Substitutions in a minibinder against glycine cleavage system H protein

The target was glycine cleavage system H protein from Pseudomonadota, possibly a single domain of it.

Target sequence: MNAPADLKYTNTHAWLEDMGDNKYRVGITDYAQDELGDIVYVEPPEVDKQYAQIEECAVVESVKSTSDIYCPLSGVVVEINPALEDSPEIINTEPYSDGWIFILKASDISEMDELIDADEYSALIEEG

Starting 64-residue binder: RVEFESFSPAMQERILRDFRPYIKREKKKEFGSAKGVPAGDRKRFVQMKFQEHLRAAAREVANQ

Folding the sequences together gives this model.
């Protein structure tokens, strides 16, 4: 379950894919979905709403528990993944691809300095 | 409290298949027009409904 090398990560288990034009596609990691178990519901962030870095912006509900998703960069949500409404389990099966949750237009790109790369993230989850 | 993991794999699959569309409808019915509902109440709603669903499934198994 290796974290893809071309993504950025948070210590709260989000991944970010650079889409260009200060837009980032955001989901949760393979580690996070495995810890949650089977996902039954996703409450996405609000489209066109501004969130601050580390602000709670979405919710994932599993058979075990509820998990808050923290916004990885300050920005505005420009899209949400419509497939998750009917098929939230896509996050379990395709966490780094079809299981994305939202696209964020970042307002303060300097906040990328707080994010970590795949090697650092892999070390974080191995620590336990 | 009923544990999801106590069901057979086949029953787990059925439980998830039935619950996912059910909870989507129930959230829309309960919160579709109720702006300002605290996030904690929304989260408790899903877990409460899931436990109800698991208890119903357990009763079906016990009656077989």
């Amino acid at each position: 379950m290796n974290a893809p090398a071309d993504l950025k990560y948070t210590n709260t288990h989000a991944w970010l894919e650079d889409m260009g034009d200060n837009k980032y596609r955001v989901g949760i990691t393979d580690y996070a979905q495995d810890e949650l178990g089977d996902i039954v519901y996703v409450e996405p962030p609000e489209v066109d709403k501004q969130y601050a870095q580390i602000e709670e912006c979405a919710v994932v509900e599993s058979v075990k528990s509820t998990s808050d998703i923290y916004c990885p960069l300050s920005g505005v949500v420009v899209e949400i993944n419509p497939a998750l409404e009917d098929s939230p389990e896509i996050i379990n099966t395709e966490p780094y691809s079809d299981g994305w949750i939202f696209i964020l237009k970042a307002s303060d790109i300097s906040e990328m300095d707080e994010l970590i790369d795949a090697d650092e993230y892999s070390a974080l989850i191995e620590e336990g | 409290r009923v544990e999801f993991e106590s069901f057979s794999p086949a029953m787990q699959e059925r439980i998830l298949r039935d619950f996912r569309p059910y909870i989507k409808r129930e959230k829309k019915k309960e919160f579709g027009s109720a702006k300002g509902v605290p996030a904690g109440d929304r989260k408790r709603f899903v877990q409460m409904k899931f436990q109800e669903h698991l208890r119903a499934a357990a009763r079906e198994v016990a009656n077989q």

The target site spanned strand residues including V40, Y41, E43, V59, E61, T66 and D68, loop residues including D38 and V63 to S65, and helical residues E85, D86, P88 and E89. All structures and binding outcomes were computed from models, not measured. Each variant was compared with the template, the best design up to that point. Substitutions always refer to the binder.

1. The E5D variant was predicted to underperform the template. Binder loop residue E5 had only grazed target K64, and the shorter aspartate gave no reliable pose. So marginal a contact did not explain the loss.

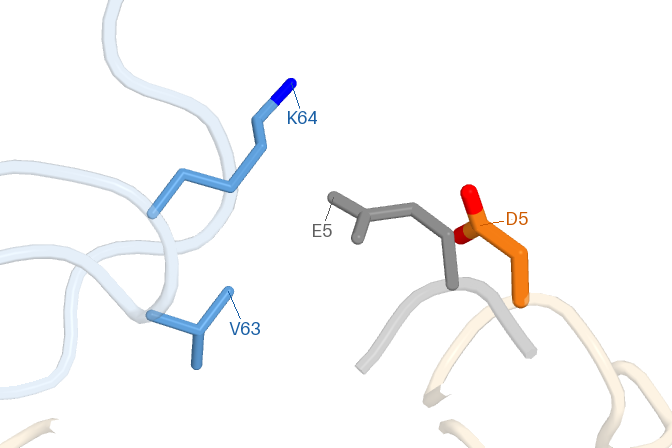
E5D near target V63 and K64, with the old side chain gray, the new one orange and target residues blue. Each close-up shows one of several predicted models, with close polar atoms joined by dashes; the discussion ignores those that don't recur across predictions.

2. K43R produced weaker predicted binding. In helix 2, binder K43 had packed against target V59 and T66 and formed a salt bridge with D68. Arginine kept the charge but could not be modelled confidently in complex, suggesting that positive charge was not sufficient here.

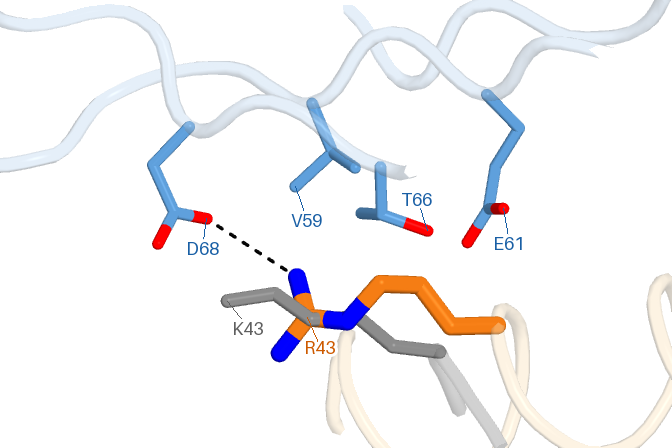
K43R with target V59, E61, T66 and D68.

3. The prediction for K43E was a large gain. The glutamate gave up the bridge to target D68 and packed against target K64 and S65. The binder's loop also engaged: S33 and the A34 backbone hydrogen-bonded to target E43, and K35 packed against it. The charge reversal may have favored a seating that brought this loop onto the target. This variant became the template.

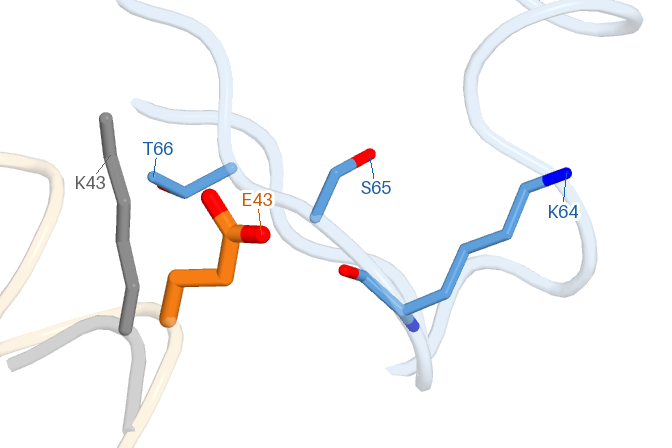
K43E with target K64, S65 and T66, the old binder laid onto the new pose.

4. L16T+K35H+V46Q was strongly affinity-reducing in the model. In helix 1, T16 still packed on target D38. Binder K35 had hydrogen-bonded to the backbone of target P44 and C57, whereas H35 bonded to Y41, and binder S33 and A34 lost their bonds to target E43. In helix 2, Q46 traded packing on target V63 for a bond to the S62 backbone. The shifted loop was a plausible cause, but no substitution was isolated.

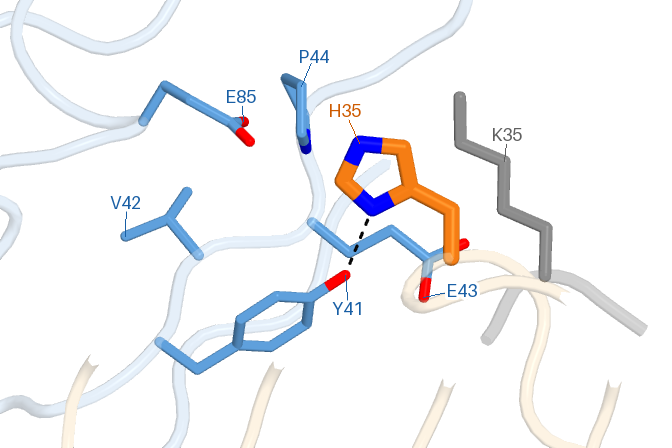
K35H with target Y41, V42, E43, P44 and E85, the old binder laid onto the new pose.

5. With E43Q+Q47M, the binder was predicted to grip the target far less well. Binder Q43 gained hydrogen bonds to target T66 but left K64. Methionine, lacking the amide of binder Q47, lost the bond to the target K64 backbone and only brushed V63. The loop's hydrogen bonds to target E43 again disappeared, suggesting that its seating depended on helix 2.

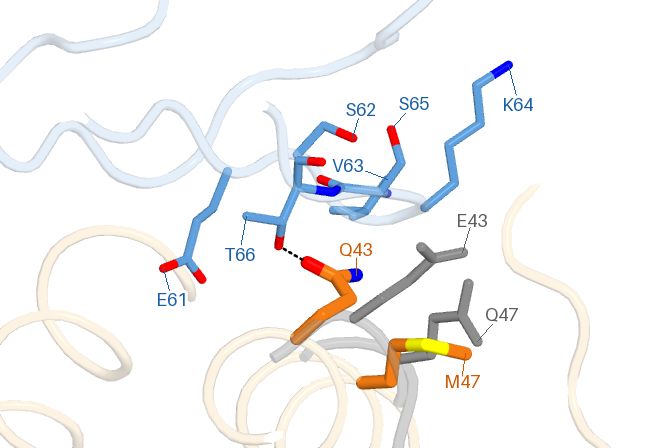
E43Q+Q47M with target residues E61 through T66.

6. The S33Q+A34N+V46A variant fell far below the template in predicted binding. Binder S33 and A34 had bonded to target E43, A34 had packed on V59, and V46 on V63. No dependable pose emerged. Larger polar loop residues, reduced packing from helix 2, or both could have been responsible.

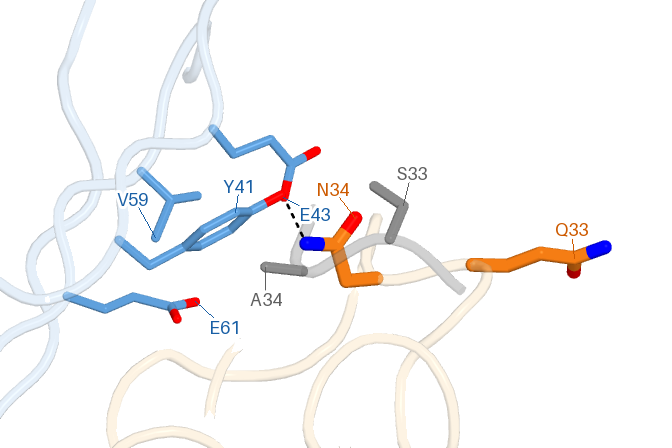
A34N+S33Q with target Y41, E43, V59 and E61.

7. A39Q+V46Q yielded much weaker computed binding. In helix 2, binder A39 had scarcely reached target T66, whereas Q39 bonded to its backbone. Q46 again exchanged packing on target V63 for a bond to the S62 backbone, and binder R42 stopped packing on target E61 and T66. The added hydrogen bonds apparently did not compensate for the lost packing.

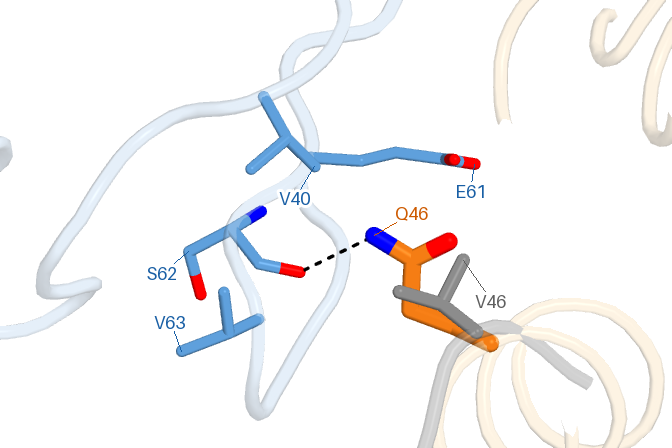
V46Q with target V40, E61, S62 and V63.

8. The predicted result for L16F+E43K was a large loss. Binder F16 extended its packing from target D38 to V40 and V63. The restored lysine, however, left target S65 and barely met K64, and binder Q47 lost its backbone bond there. This agreed with the preference for glutamate in variant 3, although the phenylalanine's own effect remained unknown.

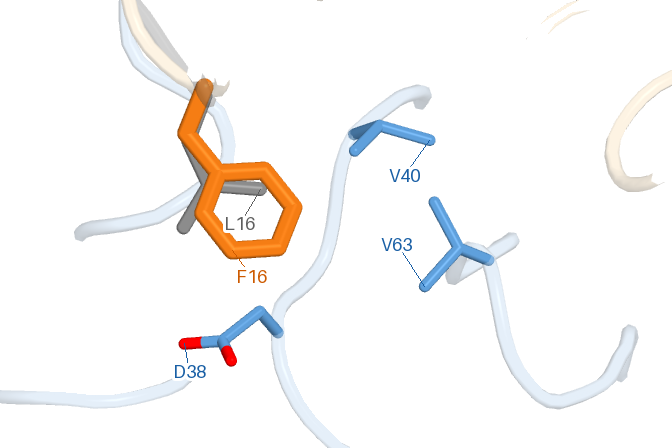
L16F with target D38, V40 and V63.

9. A34V+A39K was predicted to enhance affinity. Binder V34 kept the backbone bond to target E43 and the packing on V59, and added packing on Y41 and E43. Binder K39 packed on target T66, and binder E43 gained packing and a backbone bond there, while R42 lost a salt bridge to target E61. The larger side chains probably filled the interface better without dislodging the loop. Both were carried forward.

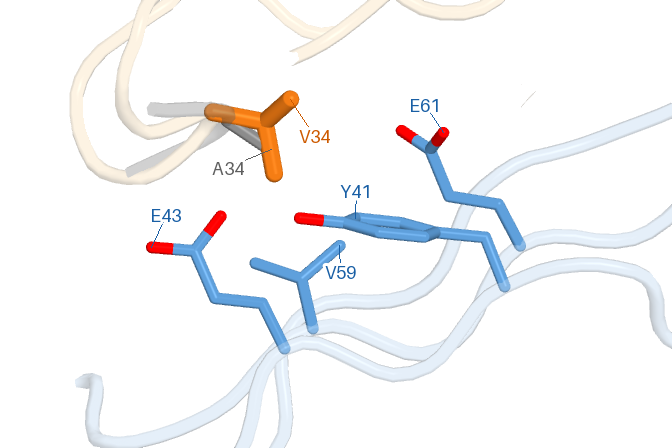
A34V with target Y41, E43, V59 and E61.

10. With K28R+G40E, the modelled grip was about the same. In helix 1, binder R28 formed a salt bridge with target E85, where lysine had made no lasting contact, and K24 gained a bond to the E85 backbone. Binder position 40 stayed clear of the target. The new contacts brought no evident benefit, and the template was retained.

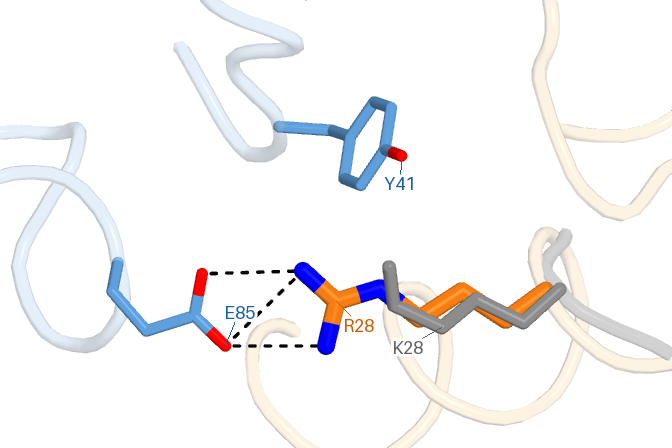
K28R with target Y41 and E85.

11. The R20F variant was predicted to bind far worse than the template. In helix 1, binder R20 had bonded to the target I39 backbone, packed on V40, P88 and E89, and formed a salt bridge with E89. Phenylalanine gave no credible pose, probably because its ring could supply neither polar interaction.

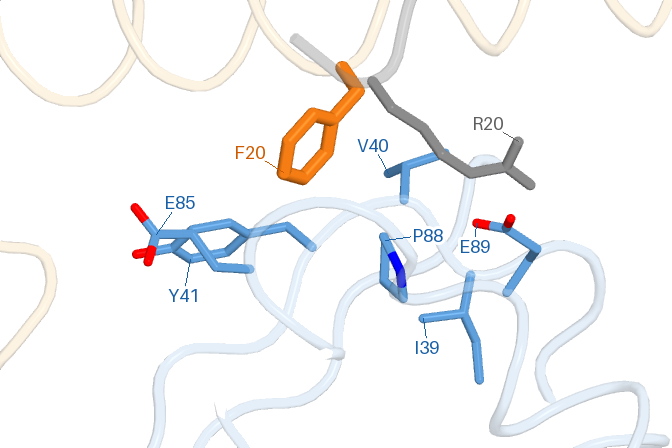
R20F with target I39, V40, Y41, E85, P88 and E89.

12. G40E left predicted binding essentially unaltered. Neither residue at this helix 2 position made steady contact with the target, which likely explained the tolerance. Neighboring binder K39 gained a salt bridge with target D68, but the template stood.

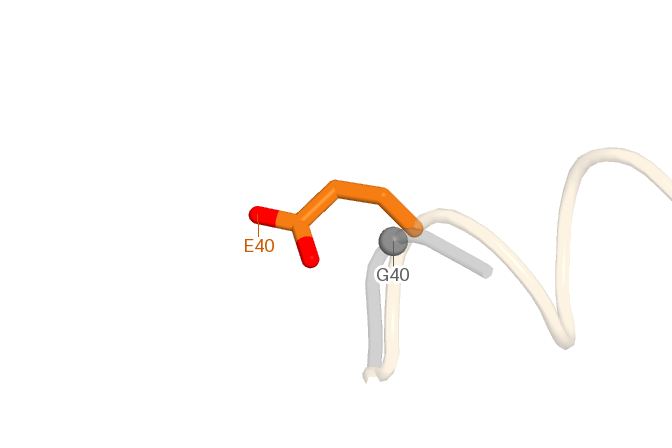
G40E, with no target residue close enough to be drawn.

13. The computed outcome for E3K+K27L+K28R was a gain. Binder loop position 3 remained out of contact. In helix 1, L27 kept the packing on target Y41 but gave up the lysine's salt bridge with E61, which binder R42 now made. Binder R28 and K24 engaged target E85 as in variant 10, while V46 stopped packing on V63. Those E85 contacts had brought no gain before, so leucine against the aromatic ring, or added positive charge toward an acidic target, may have mattered. All three substitutions entered the template.

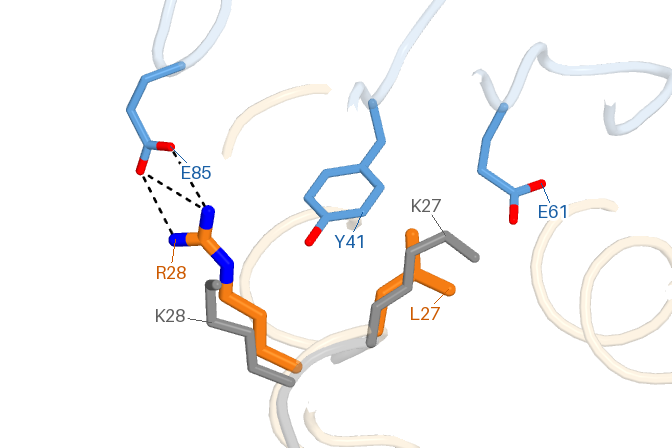
K27L+K28R with target Y41, E61 and E85.

14. R28N+K35I+F50R sharply reduced predicted affinity. No trustworthy pose was obtained. The substitutions removed the binder side chains that had bridged to target E85, bonded to the P44 and C57 backbone, and packed on V63, respectively. Any of these losses could have contributed.

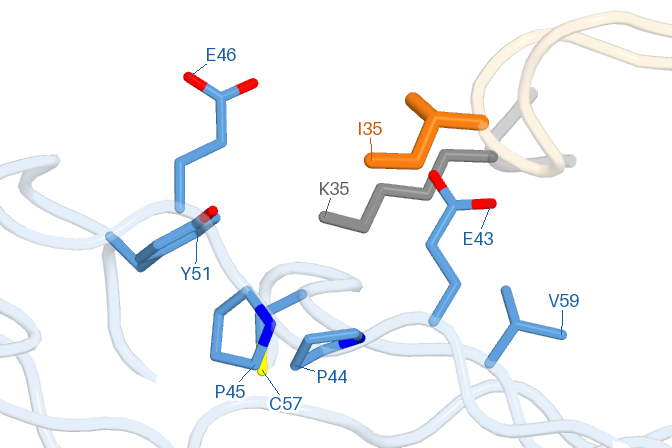
K35I with target E43, P44, P45, E46, Y51, C57 and V59, the variant laid onto the earlier design's pose.

15. With L27F+S33D+F50M, the expected grip was far worse. Binder L27 had packed on target Y41, S33 had bonded to target E43, and F50 had packed on V63. The variant could not be placed with confidence. Aspartate may have repelled target E43, but its effect could not be separated from the two hydrophobic exchanges.

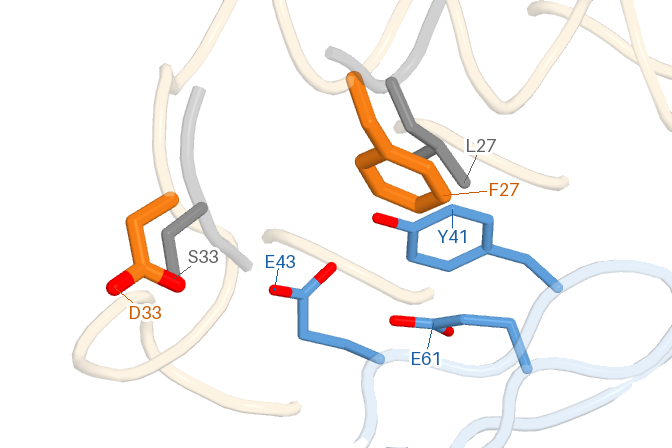
L27F+S33D with target Y41, E43 and E61.

16. The L27N+K39L+V46N variant greatly underperformed the template in the prediction. Binder L27 had packed on target Y41, K39 had packed on T66 and bridged to D68, and V46 had lightly touched V40 and E61 to V63. The pose was again unresolved, plausibly because two nonpolar side chains became polar and a charge partner was removed.

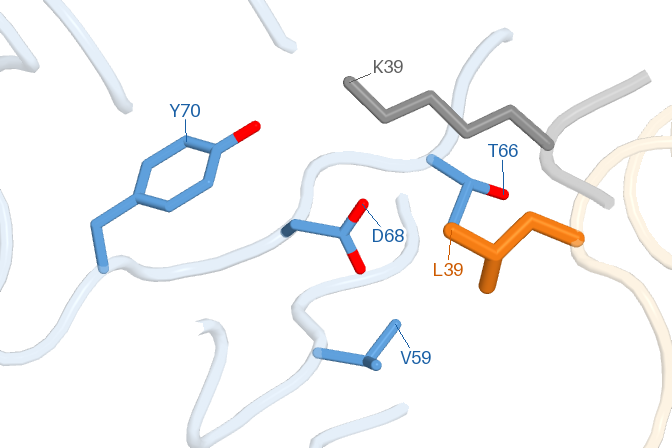
K39L with target V59, T66, D68 and Y70.

The best design was variant 13, carrying E3K+K27L+K28R+A34V+A39K+K43E relative to the start. It was predicted to bind far better than the starting binder, with a confidently modelled interface.

Final sequence: RVKFESFSPAMQERILRDFRPYIKRELRKEFGSVKGVPKGDRERFVQMKFQEHLRAAAREVANQ

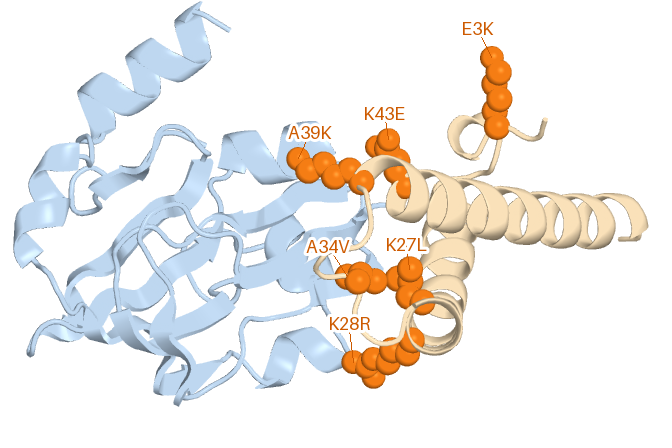
The final complex, target pale blue and binder pale orange, with side chains that differ from the start as orange spheres.

The predictions favored a binder that covered the target's exposed nonpolar residues and supplied bases to the surrounding acids. In helix 1, L16 packed on target D38, and hydrophobic F19, I23 and L27 covered V40, V63 and Y41. Binder R20 anchored at target I39 and E89, while K24 and R28 paired with E85, and K24 also with D86. In the loop, a small hydroxyl at 33 and valine at 34 held target E43, and lysine at 35 reached the P44 and C57 backbone. In helix 2, basic K39 and R42 met target D68, with R42 also reaching E61, the Q47 amide bonded to the K64 backbone, and F50 covered V63. Binder position 43, beside target K64 and S65, favored glutamate despite the target's overall acidity.

Substitutions tested alone argued against lysine or arginine at binder position 43, phenylalanine at 20 and aspartate at 5. Combined substitutions suggested, less certainly, keeping S33, K35, Q47 and F50 and avoiding polar residues at 46. Extra hydrogen bonds or salt bridges did not by themselves ensure better predicted binding.